A tyrosine on one of the target's helices meets side chains from both helices of the starting design, a 76-residue minibinder. The target is an XRE family transcriptional regulator from Bacteroidales, possibly just one domain of it. All structures here are computed, and every verdict on binding is drawn from those models, not from measurement.

Target sequence: MNSEKDYPADTKKLRDYMFNLRYCEYNTTRKLLVEACMVPGYTFNNWLSGTARIPELAKQKINEVTGKQIF

Starting binder sequence: QKKKELKEKLEKKYNRPMNKLFMIKQNLRDKAEEAGKNKGGSKEEEDFYENAAKFLEIAIQRYQKEFKKFIKEFLD

This is the structural model for those sequences.
């Protein structure tokens, strides 16, 4: 269930996307992704911090909603 | 053109640390919410995290104000 290779790479990809957003877009984007993935906010925080694996369906939804190939 | 490029470059470098601060603030608010839901009603713990998030929010707003002031004075 836990792949260290996939896990850190996915964390970095999400962090690179989120932290390079314009600062005025960060909170709105976070809220959109939390709602689209249908997870609690703390789960999204754990994805960014690398303490939780990002599920495959969540990765698909994030790419879909942002219109970008983040993952 | 030269000022526009510098402004964009500075805003880009400003985004990353600011977005990290937003993440930390949200983590503190989530901890406060979780503390409020805990058995026994941990009001002291909830207040601690809420106050920490409030102080961070104030610091963030001051930093944003100074950054906007700098851009306006020197690049706009």
């Amino acid at each position: 269930m836990n792949s260290e290779k996939d896990y850190p790479a996915d964390t970095k990809k999400l962090r690179d996307y989120m932290f390079n957003l314009r600062y005025c877009e960060y909170n709105t984007t976070r809220k959109l992704l939390v709602e689209a993935c249908m997870v609690p906010g703390y789960t999204f925080n754990n994805w960014l911090s690398g303490t939780a694996r990002i599920p495959e369906l969540a990765k698909q939804k994030i790419n879909e909603v942002t219109g970008k190939q983040i993952f | 053109q030269k000022k526009k490029e510098l402004k964009e470059k500075l805003e880009k470098k400003y985004n990353r640390p600011m977005n990290k601060l937003f993440m930390i603030k949200q983590n503190l608010r989530d901890k406060a919410e979780e503390a409020g839901k805990n058995k026994g009603g941990s009001k002291e713990e909830e207040d601690f995290y809420e106050n920490a998030a409030k102080f961070l929010e104030i610091a963030i707003q001051r930093y944003q104000k100074e950054f906007k002031k700098f851009i306006k004075e020197f690049l706009d």

Replacements always refer to the binder, and each variant is built on, and compared with, the best design so far.

What does N19M+M23Y+N27R do? In the binder's first helix, Asn19 hydrogen-bonds to the backbone of target Met18, Phe19 and Leu21 and rests against Phe19 and Tyr26. Binder Met23 touches target Phe19 and Leu48, and binder Asn27 hydrogen-bonds to target Asn45.

Result: Predicted binding is reduced, and the starting design stays. The variant has no reliable placement on the target. Methionine cannot make an amide's hydrogen bonds, but any of the three replacements could be responsible.

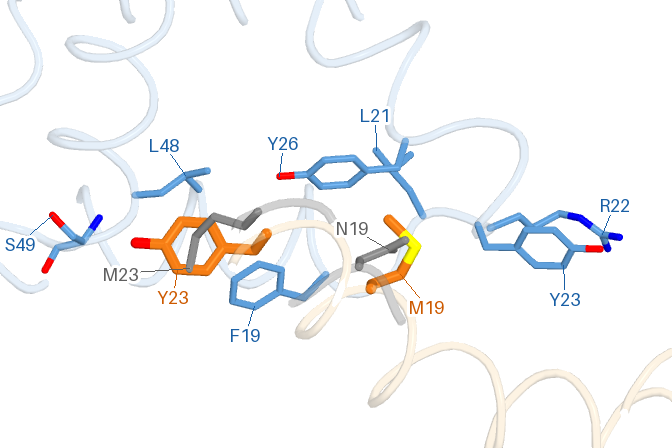
N19M and M23Y near target Phe19, Tyr26 and Leu48, with old side chains gray, new ones orange and target residues blue. The close-ups each come from a single predicted structure, whose polar contacts are dashed; the text goes by what most predictions agree on, which may be fewer bonds.

What about Q26D, where the binder's first-helix glutamine lies against target Arg30?

Result: It is predicted to boost binding greatly and is carried forward. Aspartate keeps the contact and adds a salt bridge to target Arg30, a charge pairing that probably explains the gain.

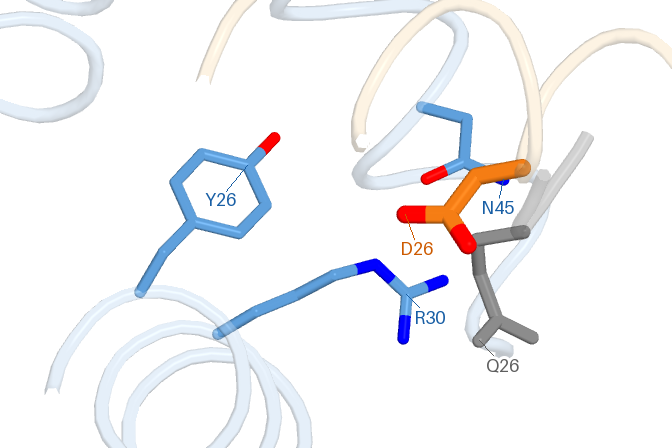
Q26D with target Tyr26, Arg30 and Asn45.

How does K20Q fare? Binder Lys20, also in the first helix, leans on target Phe19.

Result: Predicted binding is essentially unchanged, and the lysine stays. Glutamine touches the same ring, so the positive charge seems to matter little.

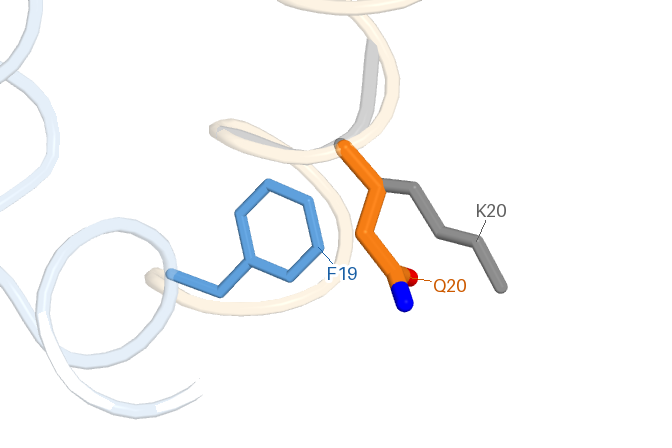
K20Q beside target Phe19.

What happens with Y14V+N15W+N19A? Binder Tyr14 rests on target Tyr23. Binder Asn15 touches target Leu21 and Arg22 and hydrogen-bonds to the backbone of Tyr23, while binder Asn19 makes its three backbone bonds.

Result: The set is predicted to impair binding severely and is dropped. No trustworthy complex emerges. Losing a ring and two amides while adding a bulky tryptophan offers several possible causes.

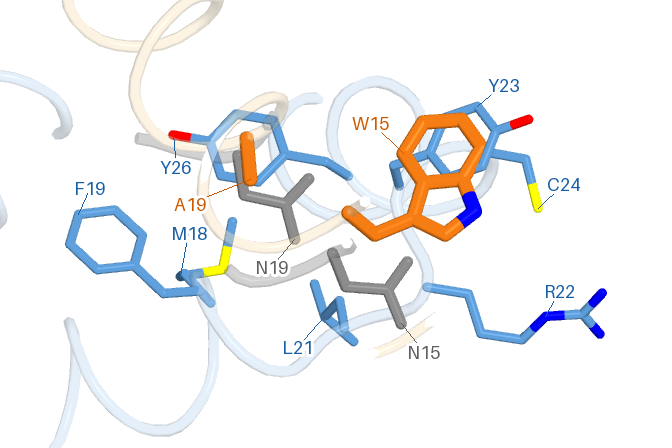
N19A and N15W laid onto the earlier design's pose, near target Phe19, Leu21, Arg22 and Tyr23.

What follows from D26H, at the binder aspartate that pairs with target Arg30?

Result: Predicted binding is sharply reduced, so aspartate remains. Histidine still touches target Arg30 and gains a hydrogen bond to target Asn27, but the salt bridge is gone. A neutral hydrogen bond appears to be a poor substitute.

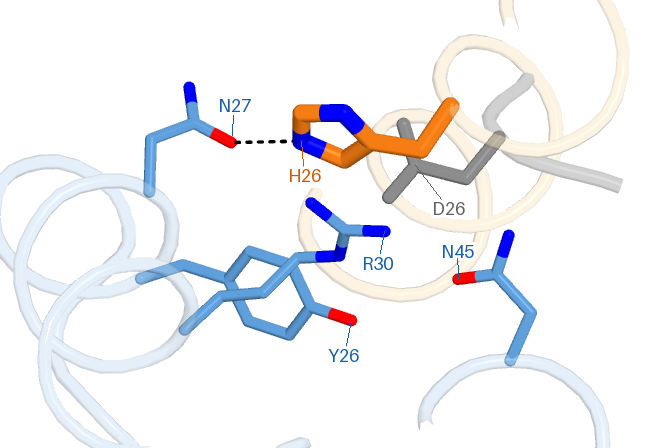
D26H with target Tyr26, Asn27 and Arg30.

How does Y14V+N19Y+D26F compare? The outgoing binder residues supply, in order, packing on target Tyr23, hydrogen bonds to the target backbone and the salt bridge to target Arg30.

Result: This variant is predicted to diminish binding greatly and is set aside. Its position on the target is uncertain. The missing acid is one likely contributor, though the other replacements may also hurt.

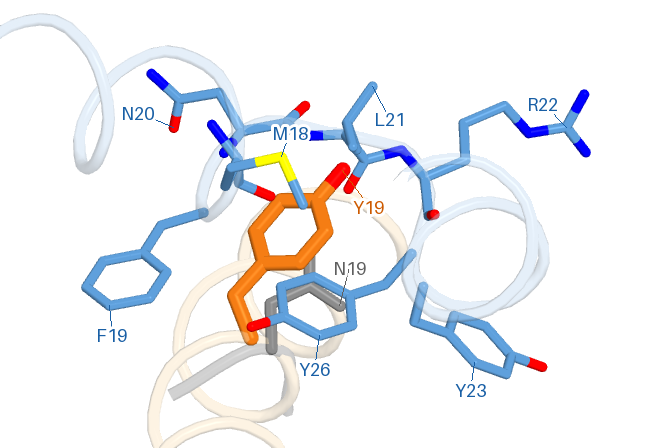
N19Y laid onto the earlier design's pose, among target Met18, Phe19, Leu21 and Tyr26.

And R16M+N19Q+D30I, all in the first helix? Binder Arg16 forms a salt bridge with target Asp16 and meets Phe19 through packing and a backbone-to-backbone hydrogen bond. Binder Asn19 holds the target backbone, and binder Asp30 touches target Tyr42 and hydrogen-bonds to Asn45.

Result: Predicted binding is much reduced, and nothing is kept. The model cannot settle on a binding mode. Two charged groups disappear, and glutamine's longer reach may misplace the amide, but these effects cannot be separated.

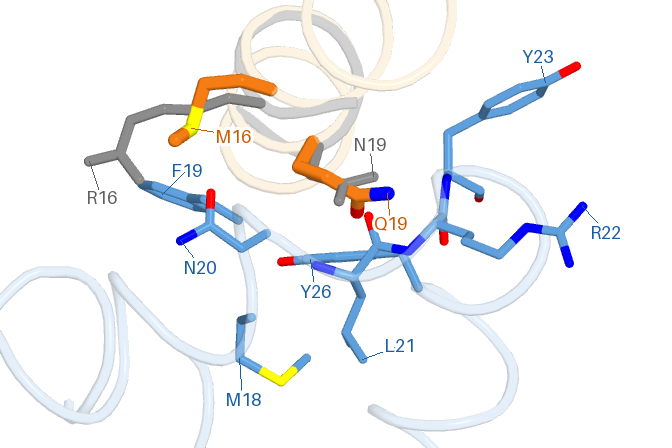
N19Q and R16M laid onto the earlier design's pose, near target Met18, Phe19, Asn20 and Leu21.

What comes of N15H+R16H+K20Q? Binder Asn15 bonds to the backbone of target Tyr23, binder Arg16 pairs with target Asp16, and binder Lys20 touches target Phe19.

Result: A large loss of binding is predicted, with no dependable pose, and the variant is discarded. Since K20Q alone is neutral, suspicion falls on the histidines, whose rings may fit poorly here.

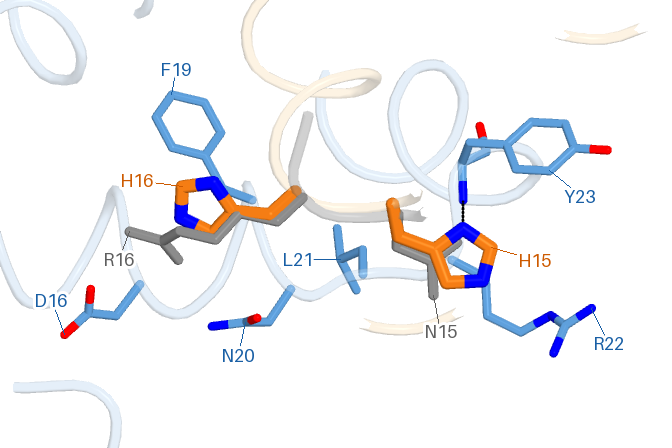
N15H and R16H near target Asp16, Phe19, Arg22 and Tyr23.

What is the effect of Y14F, which removes the hydroxyl from a binder ring lying against target Tyr23?

Result: Predicted binding is improved, and Phe14 joins Asp26 in the best design so far. The ring keeps the same partner, so the contacts do not explain the gain. Perhaps a wholly nonpolar ring is easier to bury there.

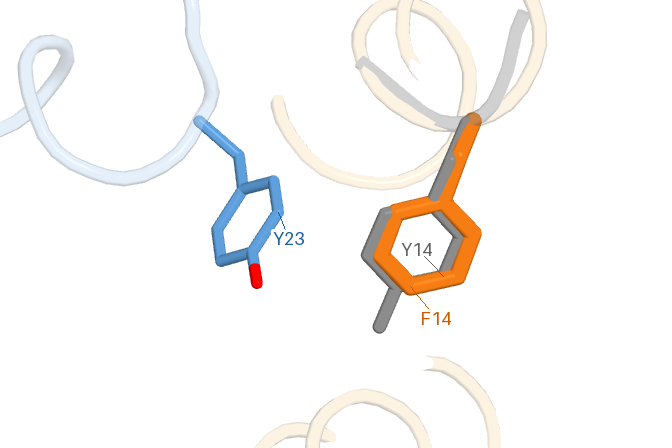
Y14F beside target Tyr23.

What does R16E+N19D+D26E bring? Binder Arg16 and Asp26 form salt bridges with target Asp16 and Arg30 respectively, and binder Asn19 bonds to the target backbone.

Result: The combination is predicted to impair binding heavily and is not retained. No credible pose is found. Glutamate at binder position 16 could repel target Asp16, and aspartate at 19 cannot donate side-chain hydrogen bonds as asparagine does; neither is tested alone.

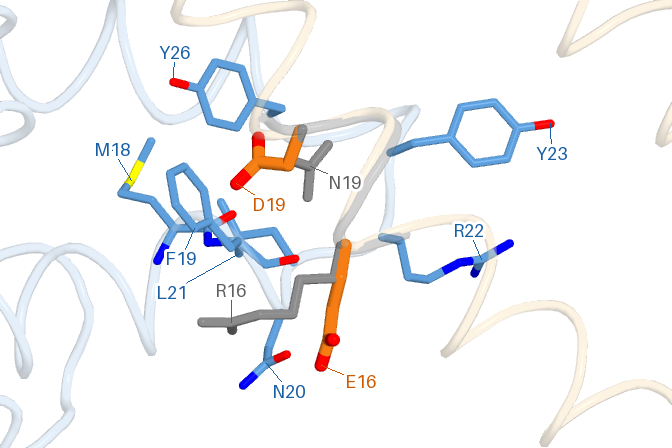
N19D and R16E laid onto the earlier design's pose, near target Met18, Phe19, Asn20 and Leu21.

How about M18I+D26E+K68E? Binder Met18 rests on target Tyr23, binder Asp26 pairs with target Arg30, and Lys68, in the binder's second helix, only grazes target Tyr23.

Result: Predicted binding is reduced, so the set is dropped. Binder Ile18 and Glu68 both touch target Tyr23, Glu68 with a hydrogen bond, and Glu26 keeps the salt bridge. However, binder Phe22 loses contact with target Tyr23. The longer acid may shift the helix, though the cause is not isolated.

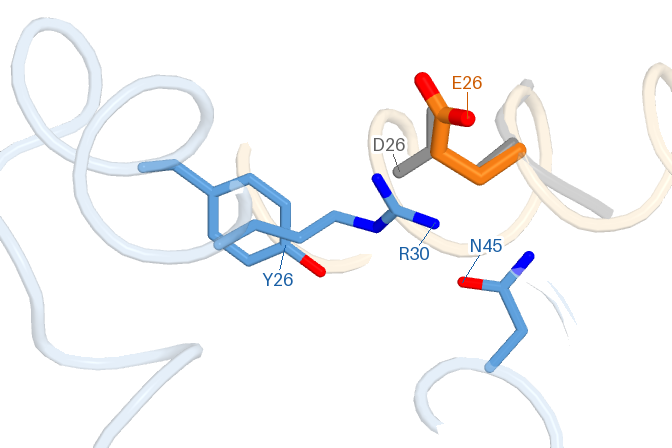
D26E with target Tyr26, Arg30 and Asn45.

What happens when M23F replaces the binder methionine touching target Phe19 and Leu48?

Result: Predicted binding stays about level, and methionine is retained. The ring keeps both partners and also reaches target Asn45 and Ser49. There seems to be room for it, but wider contact brings no evident gain.

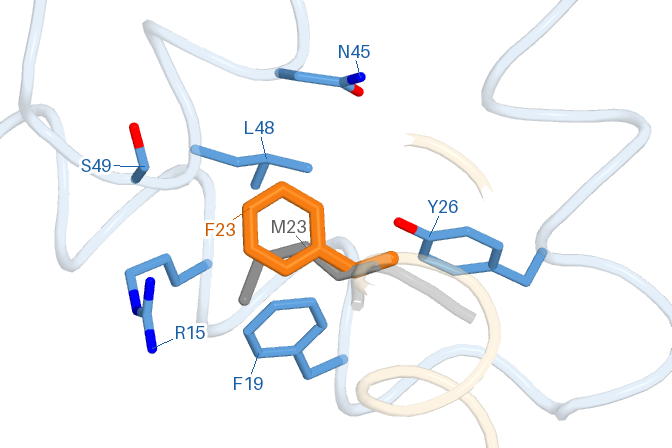
M23F among target Phe19, Asn45, Leu48 and Ser49.

How does N15S+K20Q+K68E fare? Binder Asn15 touches target Leu21 and Arg22 and bonds to the Tyr23 backbone. Binder Lys20 and Lys68 just brush target Phe19 and Tyr23, respectively.

Result: The variant is predicted to improve binding, and all three replacements are carried forward. Binder Ser15 preserves the backbone bond and sits against target Arg22 and Tyr23. Binder Gln20 rests on target Phe19, and binder Glu68 packs against and hydrogen-bonds to target Tyr23.

Elsewhere, binder Glu11 gains a salt bridge to target Arg22 and contact with Tyr23, and binder Arg16 bonds to target Asn20. A closer fit around the tyrosine plausibly helps, but the credit belongs to the set.

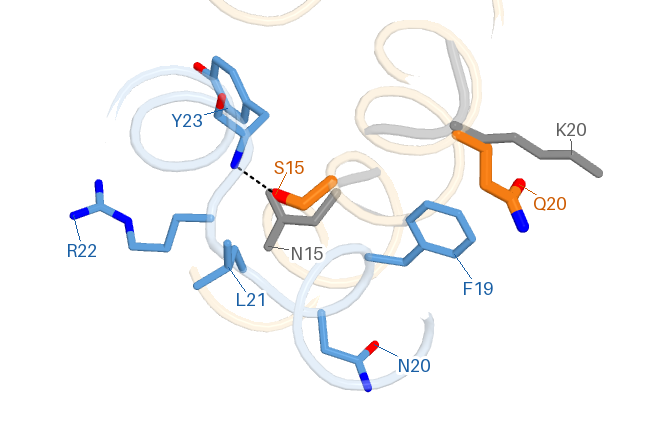
N15S and K20Q near target Phe19, Arg22 and Tyr23.

What does M23F do in this background, where binder Met23 still touches target Phe19 and Leu48?

Result: Again predicted binding is about unchanged, and the replacement is not kept. The ring adds target Asn45 and Ser49, while binder Asp30 stops packing on Asn45, possibly an even trade.

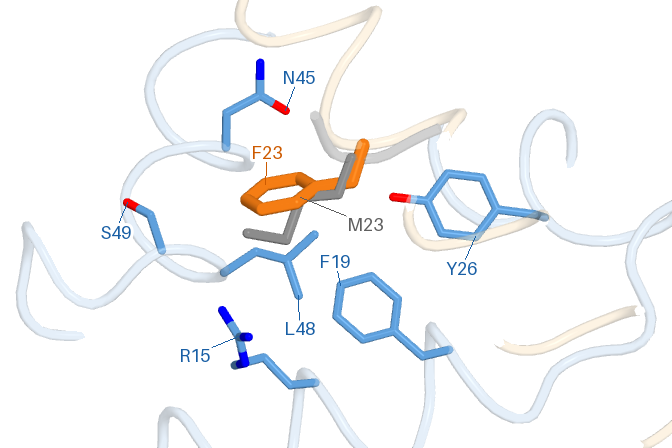
M23F with target Phe19, Asn45, Leu48 and Ser49.

What of S15M? Binder Ser15 lies against target Arg22 and Tyr23, hydrogen-bonding to the latter's backbone.

Result: It is predicted to diminish binding drastically, so serine stays. The variant cannot be placed reliably. As asparagine and serine both make the backbone bond, this spot probably needs a compact polar side chain, and methionine is long and nonpolar.

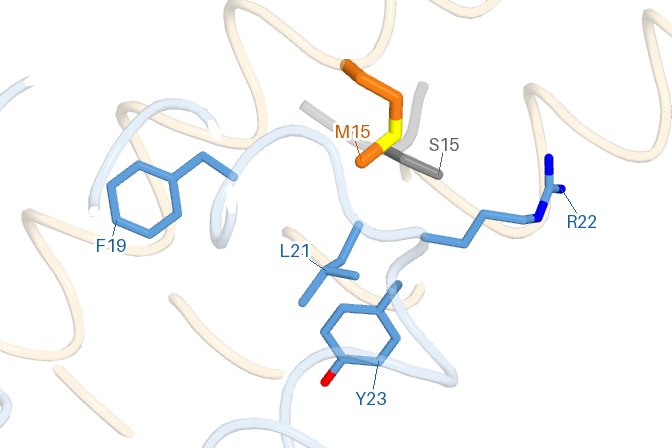
S15M near target Leu21, Arg22 and Tyr23.

What does M18I+M23F+Q64I yield? Binder Met18 makes only glancing contact with target Tyr23, Gln64 in the binder's second helix rests on that same ring, and binder Met23 touches target Phe19 and Leu48.

Result: Predicted binding is improved, making this the best design so far. Both isoleucines pack against target Tyr23, and binder Phe23 extends to target Asn45 and Ser49. Binder Phe22 gains contact with target Asn27, while binder Arg16 loses its salt bridge and binder Asp30 its packing on target Asn45. With M23F neutral alone, a more hydrophobic surround for the tyrosine is a likely reason, though neither isoleucine is tested singly.

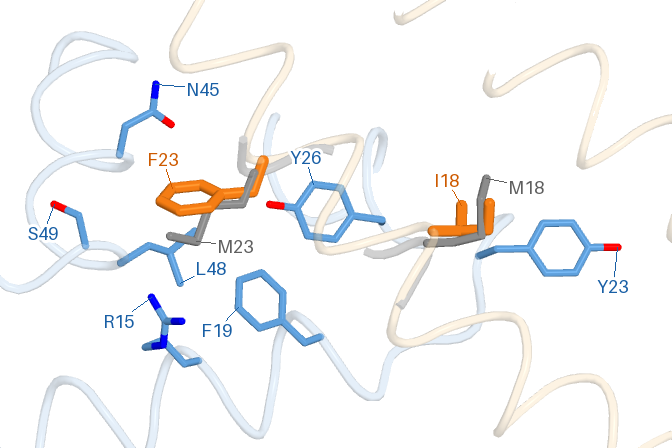
M23F and M18I with target Phe19, Tyr23, Leu48 and Ser49.

And F22Y+E34F+G36L, in the first helix? Binder Phe22 lies against target Tyr26 and Asn27, whereas binder Glu34 and Gly36 have no lasting target contact.

Result: Predicted binding barely moves, and the set is left out. Binder Tyr22 keeps the same partners, and the other two positions remain off the interface. The salt bridge from binder Arg16 to target Asp16 returns without evident benefit.

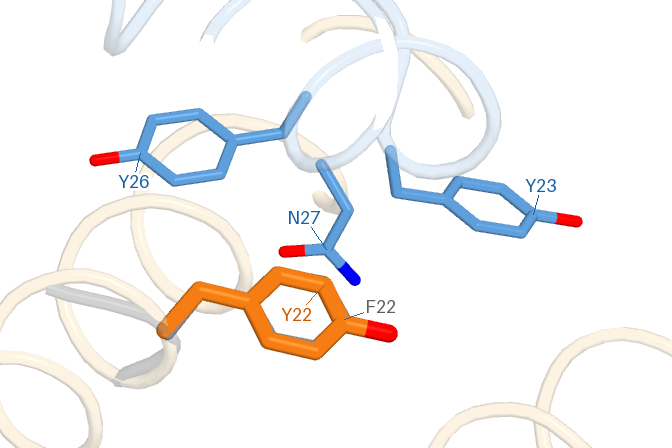
F22Y with target Tyr23, Tyr26 and Asn27.

What does N38Y do at a binder loop position with no consistent target contact?

Result: Predicted binding is much the same, so asparagine stays. The tyrosine finds no steady partner either, presumably being too far away.

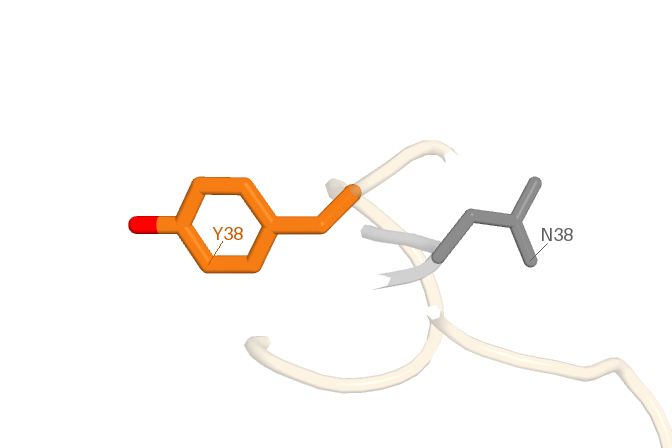
N38Y, with no target residue close enough to be drawn.

What about E57Q, where the binder's second-helix glutamate has no persistent contact with the target?

Result: It is predicted to impair binding greatly and is rejected. The binder adopts a different pose, with its Gln57 against target Tyr23 and Tyr26. The acid may discourage this alternative arrangement, although the contacts alone do not establish why.

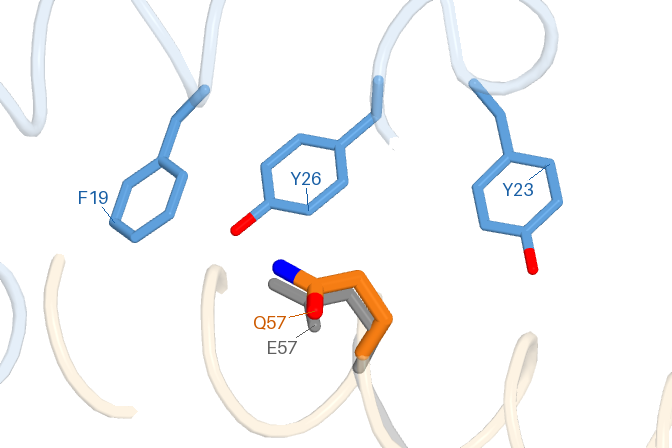
E57Q near target Phe19, Tyr23 and Tyr26, with the old binder laid onto the new pose.

The best design overall carries Y14F+N15S+M18I+K20Q+M23F+Q26D+Q64I+K68E. It is predicted to bind far better than the start, with a confidently modelled interface.

Final binder sequence: QKKKELKEKLEKKFSRPINQLFFIKDNLRDKAEEAGKNKGGSKEEEDFYENAAKFLEIAIQRYIKEFEKFIKEFLD

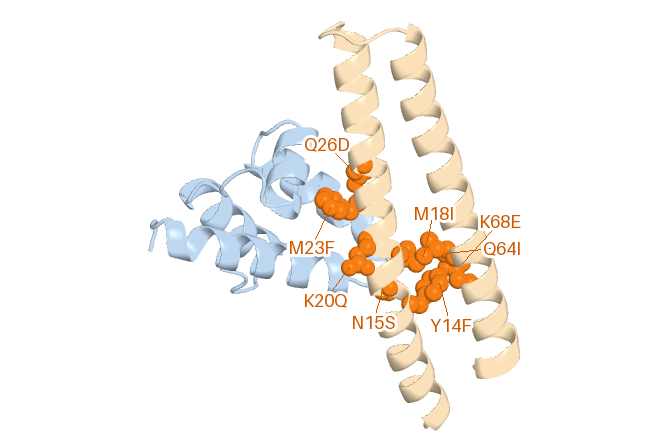
The whole final complex, with the target pale blue, the binder pale orange and side chains that differ from the start as orange spheres.

The predictions favor enclosing target Tyr23 with nonpolar side chains, here binder Phe14, Ile18, Ile64 and Phe67, with Glu68 hydrogen-bonding to it and Glu11 pairing with neighboring target Arg22. They also favor compact polar residues facing the target backbone: serine or asparagine at binder position 15, and asparagine at 19. Every variant lacking Asn19 is predicted to bind worse, though each carries other replacements too.

Target Arg30 is best met by aspartate at binder position 26. Binder position 22 accepts phenylalanine or tyrosine against target Tyr26, and position 23 accepts methionine or phenylalanine against target Phe19 and Leu48. Binder Arg16 and Asp30 add hydrogen bonds to target Asn20 and Asn45, though neither is varied alone.

The models argue against long or bulky residues at binder position 15, losing the charge at 26, and neutralizing Glu57 despite its lack of target contact. Hydrophobic additions at binder positions 34, 36 and 38 offer no predicted benefit.